User: An aspartate wedged between another aspartate and a histidine marks a helical site on the target, a STAS domain-containing protein from Micromonosporaceae.

Target sequence: MTAATVDIGTHSDGTVIIAPHGDLGDDDAVDLRRTLIQAIRHTRPLRLVLDLGDVGELDPINLGTLAAACHLGDDHQVAVFLDHPRPEVANRLTAAGVPAHRMRHII

Starting minibinder, 83 residues: MSEEKKKKVQELARESSKLDDELLSKGIATYEELDKIGQPVPDLILARYATTDKELKKILEEKIIKTYEQEIEALKKLLKENQ

Predicted starting complex, target first:
Amino acid sequence: MTAATVDIGTHSDGTVIIAPHGDLGDDDAVDLRRTLIQAIRHTRPLRLVLDLGDVGELDPINLGTLAAACHLGDDHQVAVFLDHPRPEVANRLTAAGVPAHRMRHII
Amino acid sequence: MSEEKKKKVQELARESSKLDDELLSKGIATYEELDKIGQPVPDLILARYATTDKELKKILEEKIIKTYEQEIEALKKLLKENQ
């Protein structure tokens, strides 16, 4: 079993990009949550992008964490975007209450 | 969440961030200490998102506001004790 890897970068305009790679299972949930909370509450970029284009399977706990990040971002005036979700992931995020404008470039 | 509650939460989150910044800049607190003080709010947001019960969602919304207020009081106390 191998944990997903997560790349973190910052664009020249200050946007933080978080890009998980592989399957996000139970073993990844604590680290993903911690990464997102620190980006939103402490780094506080104007925009935070979660690039889901290389995410495979996404378990319900990690799905919930992504949805919660959108709401926590609203609290801290960080615009959180979920980029490149596959259609089935986008449908699950919609069902979890993520507004459509937070999901971009559905693949 | 109602528009009124959203505005209240944003005001509280802004105030907590301002206090966090002041505590960090004065060397009074570390990121690790601030993460511990701030941890209950993200936990409640996750719980609210996980429930399908509309009444429980409303209870969790009120608890989130109360917990932000408690966080702010803790941060203010820490600042006052170290000035």

How are substitutions in this binder judged?

Advisor: All structures and outcomes are computed from predicted interfaces, not measured. Each step is compared with the parent sequence, the best design so far.

User: Binder Val9, in helix 1, has no defined contacts, since the starting design docks uncertainly. True or false: V9S makes a weaker binder.

Advisor: False; predicted binding is far stronger, and V9S is kept. Ser9 only grazes target Asp75, so its contacts leave the gain unexplained.

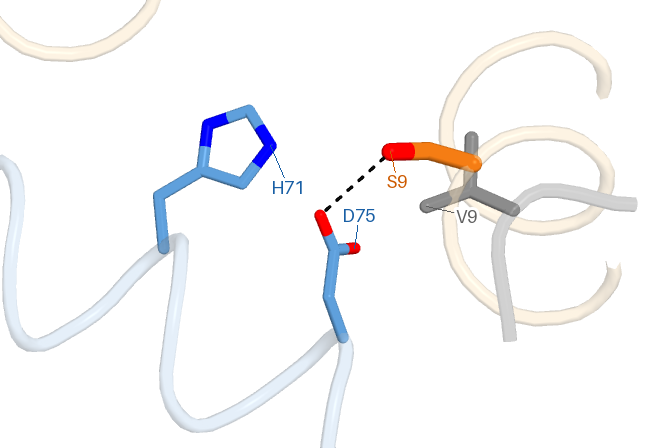
V9S near target His71 and Asp75, with the old side chain gray, the new one orange and target residues blue. Here and below, any dashes link polar atoms that lie close in one sampled model; the discussion ignores those that don't recur across predictions.

User: Ala13, in binder helix 1, rests against target Asp75 and His76. True or false: the A13N variant binds less tightly than the parent sequence.

Advisor: True, far less tightly in the prediction. The binder has no reliable placement, perhaps because asparagine is too large here.

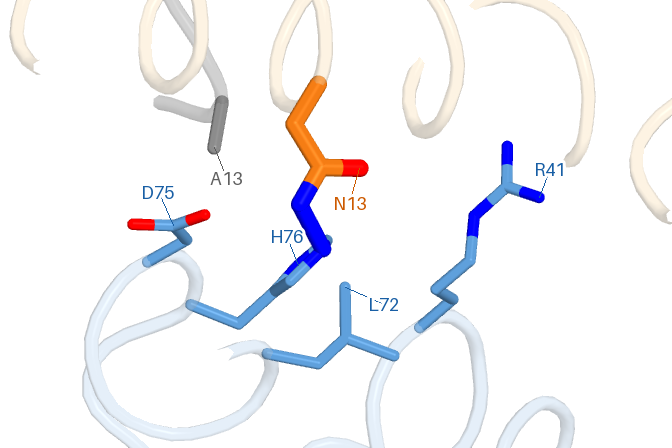
A13N near target Asp75 and His76.

User: Pro42, in binder helix 2, touches target Ile37. With P42L, is binding tightened or loosened?

Advisor: Loosened, as modelled. Leucine still meets Ile37, but the binder loses links to target Arg33, Arg41 and Gly64, suggesting that the helix sits differently.

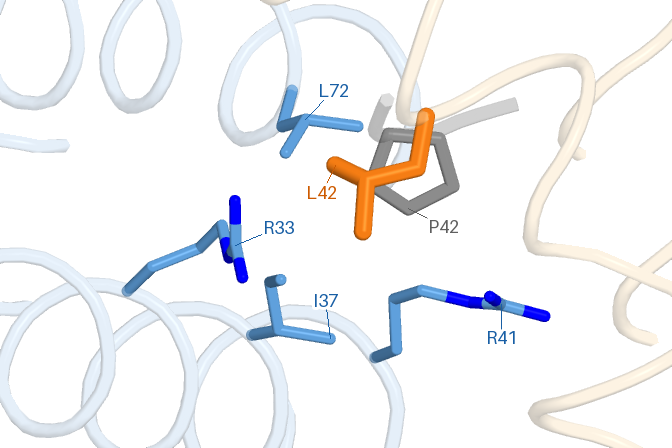
P42L near target Arg33, Ile37 and Arg41.

User: Return to binder Ala13, against target Asp75 and His76. Evaluate the effect of A13D on affinity.

Advisor: Predicted affinity falls sharply, and docking becomes uncertain. Aspartate probably crowds this spot while repelling target Asp75.

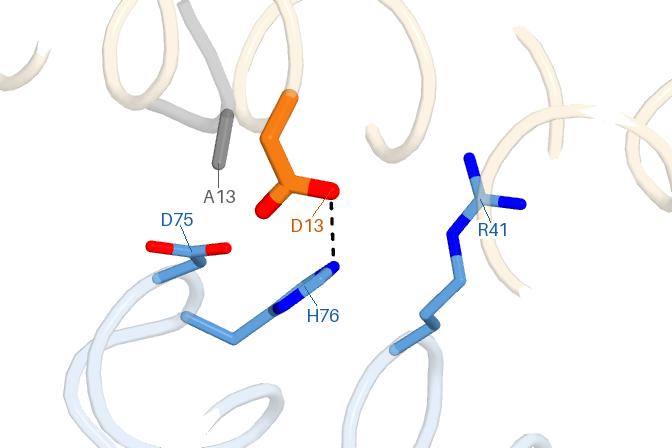
A13D near target Asp75 and His76.

User: Tyr68, in binder helix 3, leans on target Asp75 and hydrogen-bonds to it. How does Y68F look?

Advisor: Poor; modelled binding deteriorates greatly. Phenylalanine merely brushes target Arg41, Asp75 and His76, so the missing hydroxyl likely anchors the ring.

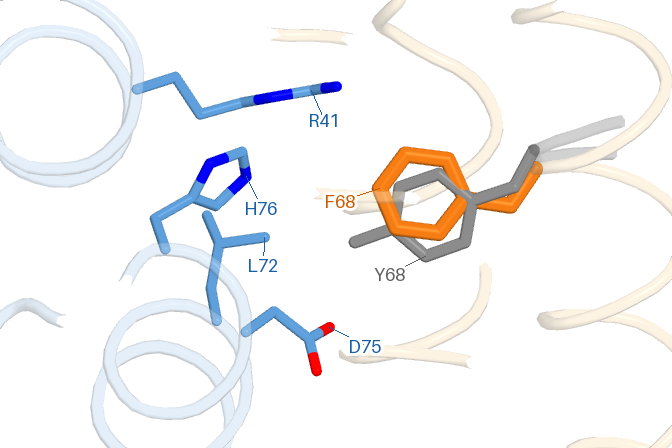
Y68F near target Arg41, Asp75 and His76.

User: Leu46, in binder helix 2, contacts target Gly64. Quick check on L46F: gain, loss, or wash?

Advisor: A predicted gain, and L46F joins the parent sequence. The ring reaches target Arg33, Ile37, Thr65 and Ala68, apparently filling the space between helices better. Binder Ser9 also gains a hydrogen bond to target His71.

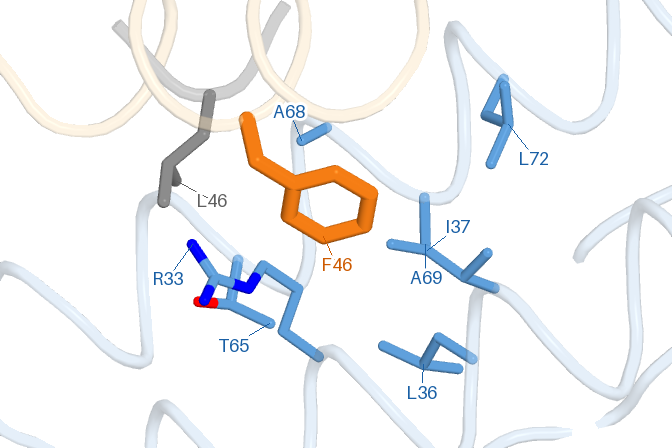
L46F near target Arg33, Ile37, Thr65 and Ala68.

User: Binder Ser9 now hydrogen-bonds to target His71 and Asp75. True or false: S9T weakens binding.

Advisor: True; it is predicted to be much weaker. Threonine keeps the Asp75 bond but loses His71, possibly because its extra methyl group fits poorly in this parent sequence.

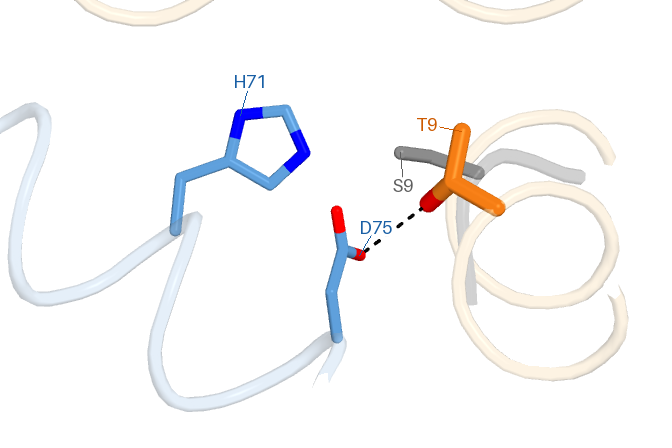
S9T near target His71 and Asp75.

User: In binder helix 2, Asp35 engages target Arg41 and His42, Ile45 touches target Ala68 and His71, and Phe46 lies between the target helices. Binder Tyr68 bonds to target Asp75. True or false: D35K+I45Y+F46W+Y68F binds less tightly.

Advisor: True, by a wide computed margin. Tyr45 bonds to target Asp75 and Trp46 adds target Leu72, but Lys35 loses the salt bridge to Arg41 and Phe68 its hydrogen bond. Y68F, already harmful alone, plausibly contributes.

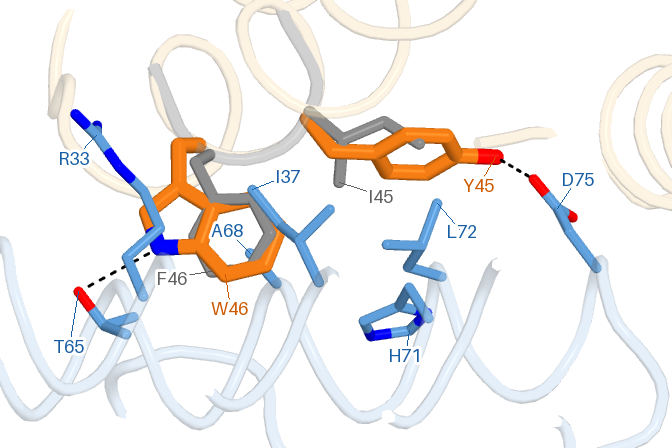
F46W+I45Y near target Ile37, Leu72 and Asp75.

User: Binder Pro42 now sits against target Ile37, Arg41 and Leu72. Does P42D tighten or loosen binding?

Advisor: Seemingly neither, in the prediction. Asp42 forms a salt bridge with target Arg41 while binder Asp35 loses its own, so the changes may cancel.

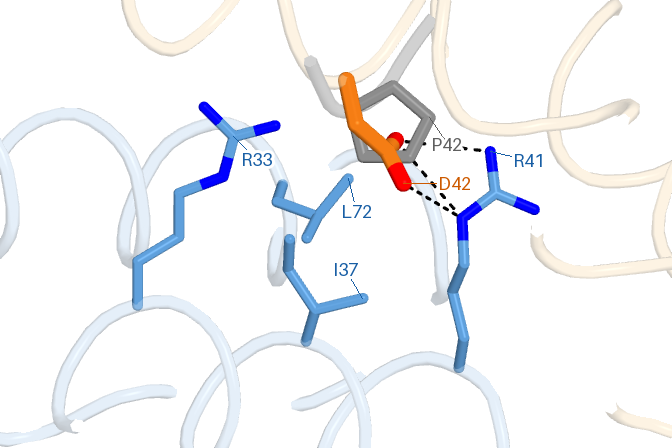
P42D near target Ile37, Arg41 and Leu72.

User: Tyr31, in binder helix 2, touches and hydrogen-bonds to target His42. Evaluate Y31Q.

Advisor: No discernible effect on predicted affinity. Glutamine hardly reaches His42, and binder Asp35 lets go of target Arg41 and His42, suggesting that these contacts add little.

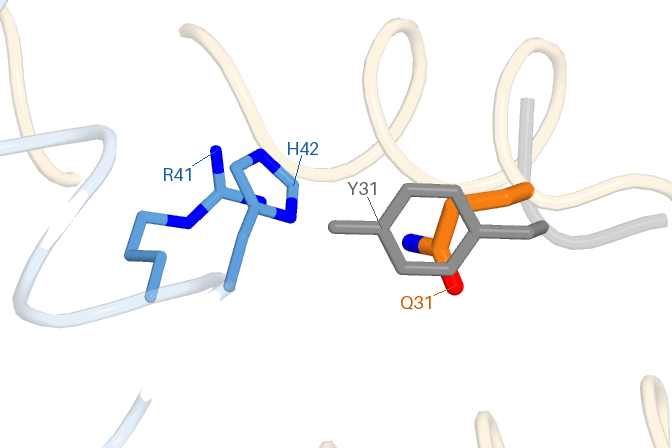
Y31Q near target Arg41 and His42.

User: In binder helix 1, Gln10 contacts target Asp74 and Asp75, and Arg14 skims target Gln77. Tyr49, in binder helix 2, covers target Gly64, Ala67 and Ala68 and bonds to His71; binder Tyr68 bonds to Asp75. How does Q10M+R14K+Y49F+Y68F look?

Advisor: Very poor for predicted binding. Lys14 meets Gln77 and Phe49 keeps its packing, but Met10 makes scant contact and both tyrosine hydrogen bonds vanish. The lost hydroxyls may be responsible, though Y49F is not isolated.

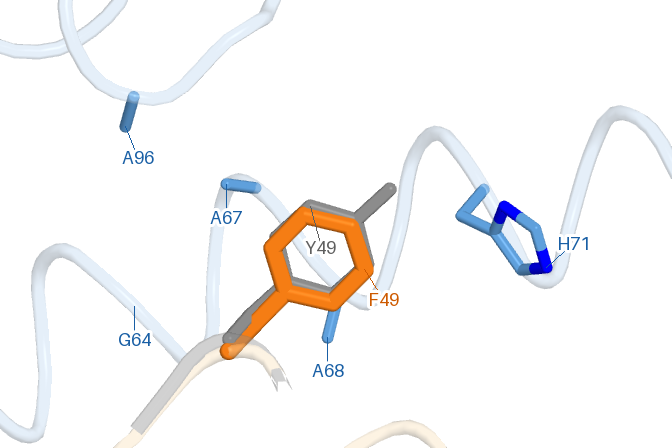
Y49F near target Gly64, Ala67, Ala68 and His71.

User: Binder Gln10 meets target Asp74 and Asp75, and binder Tyr31 meets target His42. Binder Ile45 touches target Ala68 and His71, the latter grazed by Ile64 from binder helix 3. Q10M+Y31R+I45E+I64V: gain, loss, or wash?

Advisor: A large predicted loss. Met10 touches Asp75 and Val64 loses contact. Glu45 pairs with target Arg41 but approaches Asp75, while Arg31 keeps His42 but nears target Arg44. Repulsion between like charges may contribute at either spot.

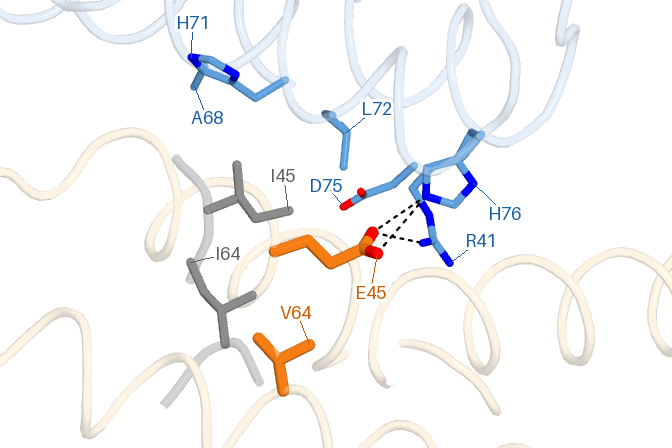
I45E+I64V near target Arg41, His71 and Asp75.

User: Binder Gln10, Ile45 and Phe46 start from the same contacts, while Glu33, in binder helix 2, has no lasting ones. True or false: Q10K+E33A+I45Y+F46I makes a weaker binder.

Advisor: True, as computed. Lys10 and Tyr45 contact target Asp75, and Ala33 stays clear. Ile46 misses target Ile37 and Ala68, which may matter, although the substitutions cannot be separated.

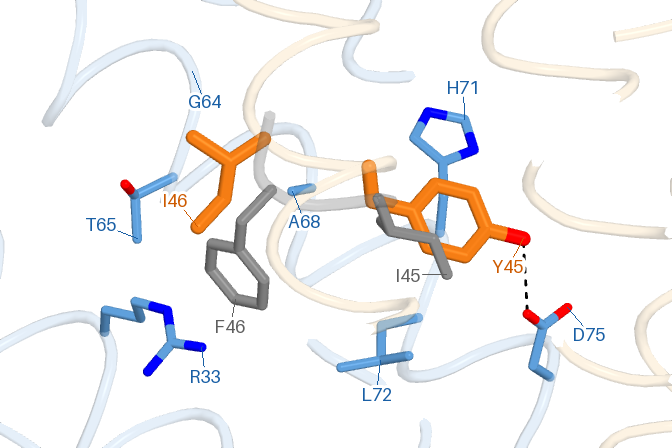
F46I+I45Y near target Arg33, Thr65, Ala68 and Asp75.

User: Binder Ala13 presses on target Asp75. True or false: A13G binds less tightly than the parent sequence.

Advisor: False; modelled binding is tighter, and A13G is carried forward. Glycine itself makes little contact, but binder Arg14 gains a backbone-to-backbone hydrogen bond with Asp75, and binder Ser17 bonds to target His76. Removing the methyl group probably lets the helix approach more closely.

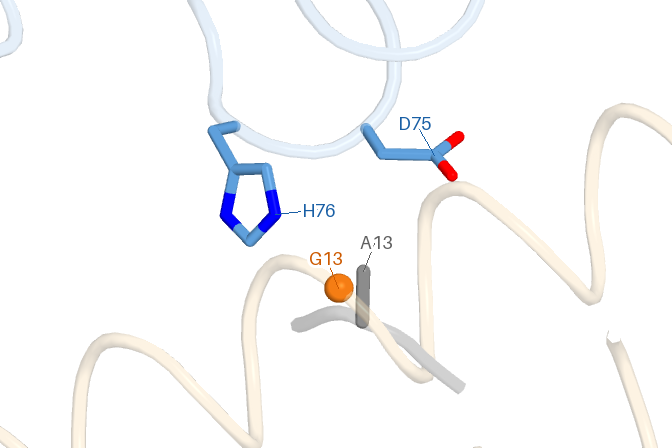
A13G near target Asp75 and His76.

User: Binder Ile45, Phe46 and Tyr49 cover the patch around target Ala68, while Glu71, in binder helix 3, brushes target Arg41. With I45R+F46L+Y49F+E71W, is binding tightened or loosened?

Advisor: Greatly loosened, the prediction says. Arg45 pairs with target Asp75 and Trp71 lies against Arg41, yet Leu46 reaches only target Gly64 and Phe49 cannot hydrogen-bond to target His71. The new contacts apparently fail to repay those losses.

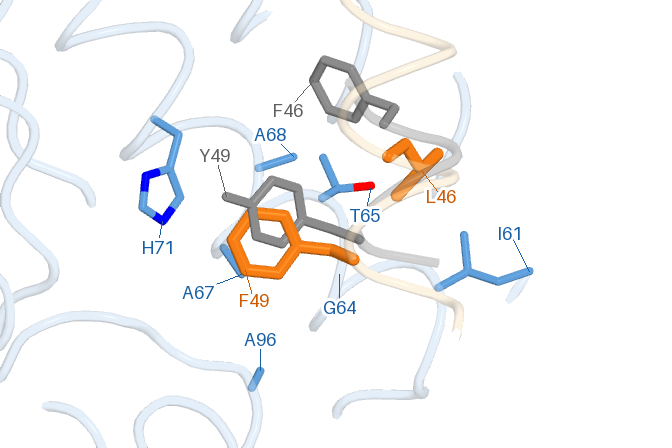
Y49F+F46L near target Gly64, Ala68 and His71.

User: Binder Ser9 bonds to target His71 and Asp75. In binder helix 2, Gly38 skims target Arg41 and Pro42 touches target Ile37; Thr67, in binder helix 3, has no stable contact. Evaluate S9T+G38E+P42D+T67A.

Advisor: Predicted affinity increases, and all four are kept. Glu38 and Asp42 both form salt bridges with Arg41, Thr9 retains Asp75, and Ala67 stays clear. Surrounding the arginine with acids may help, but no substitution earns sole credit. Alone in an earlier parent sequence, S9T hurts and P42D is neutral, so context seems important.

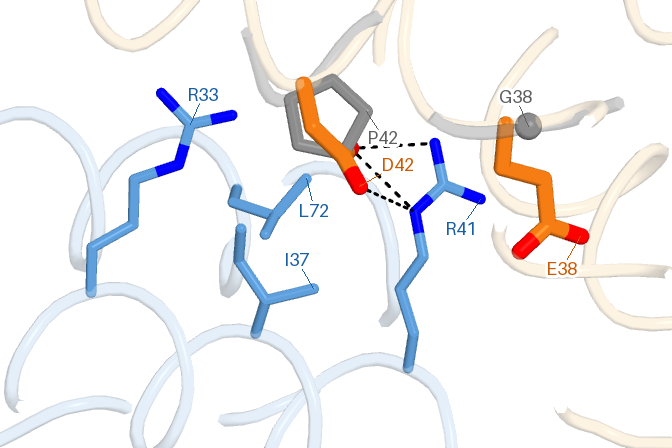
P42D+G38E near target Ile37 and Arg41.

User: Binder Gln10 now only grazes target Asp74, Asp75 and Gln77. How does Q10A look?

Advisor: Unremarkable, with predicted binding about unchanged, so Gln10 stays. Ala10 bonds to Asp75 through its backbone, suggesting that the longer side chain is dispensable.

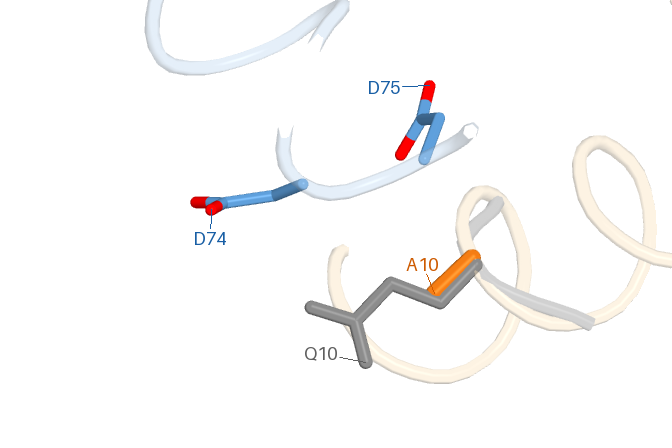
Q10A near target Asp74 and Asp75.

User: Asp21, in binder helix 1, forms a salt bridge with target Arg44. D21A: gain, loss, or wash?

Advisor: A computed wash, and Asp21 stays. Alanine loses the contact, so the bridge likely adds little, as is common where water competes for charges.

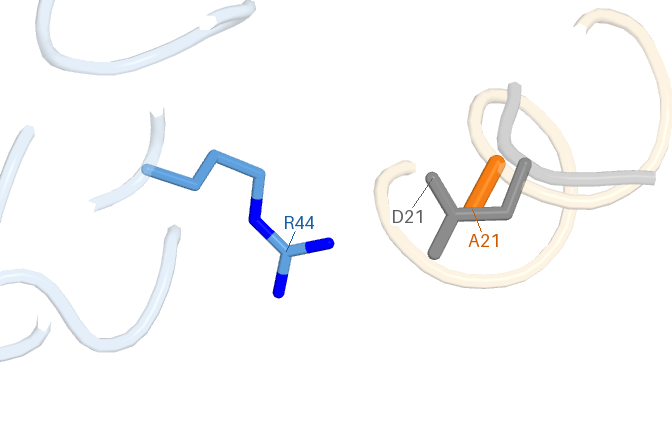
D21A near target Arg44.

User: Asp43, in binder helix 2, forms a salt bridge with target Arg33. True or false: D43Y makes a weaker binder.

Advisor: False; predicted binding barely shifts, and the parent sequence stands. Tyrosine lies against Arg33, perhaps replacing charge attraction with comparable packing.

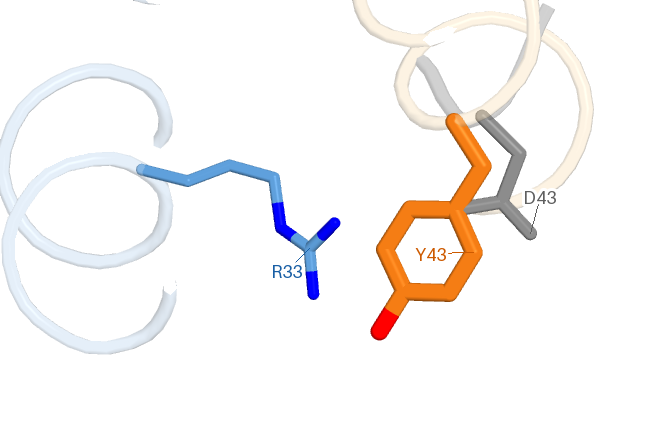
D43Y near target Arg33.

User: Which design ranks highest overall?

Advisor: The one carrying V9T+A13G+G38E+P42D+L46F+T67A. Its interface is confidently modelled, and its predicted binding is far better than that of the start.

Its sequence: MSEEKKKKTQELGRESSKLDDELLSKGIATYEELDKIEQPVDDLIFARYATTDKELKKILEEKIIKAYEQEIEALKKLLKENQ

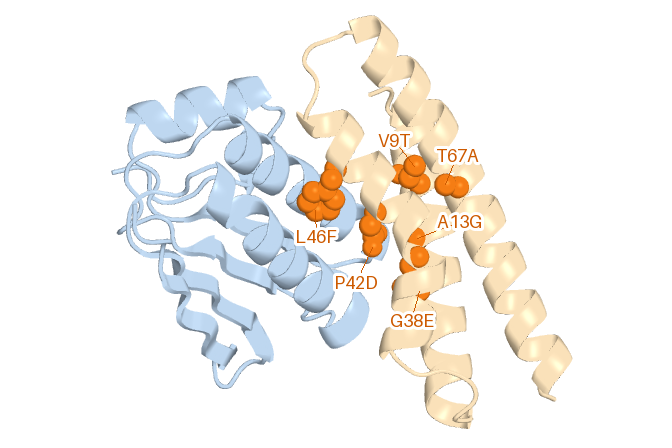
The final complex, with the target pale blue, the binder pale orange and side chains that differ from the start as orange spheres.

User: What does this target want from a binder?

Advisor: The predictions favor a close, polar fit around target Asp75 and His76: glycine at binder position 13, tyrosine at 68, and a small hydroxyl side chain at 9. Serine wins the direct comparison there, with threonine succeeding only in combination.

On binder helix 2, they favor phenylalanine at 46, flanked by Ile45 and Tyr49 over target Ala68 and His71, though those neighbors are only varied in groups. Acids at binder positions 38 and 42 appear to suit target Arg41 together. Binder positions 10, 21, 31 and 43 look more forgiving.

They argue against enlarging binder position 13, removing the hydroxyl at 68 or placing leucine at 42 and, less certainly, against a charge at 45 or isoleucine at 46.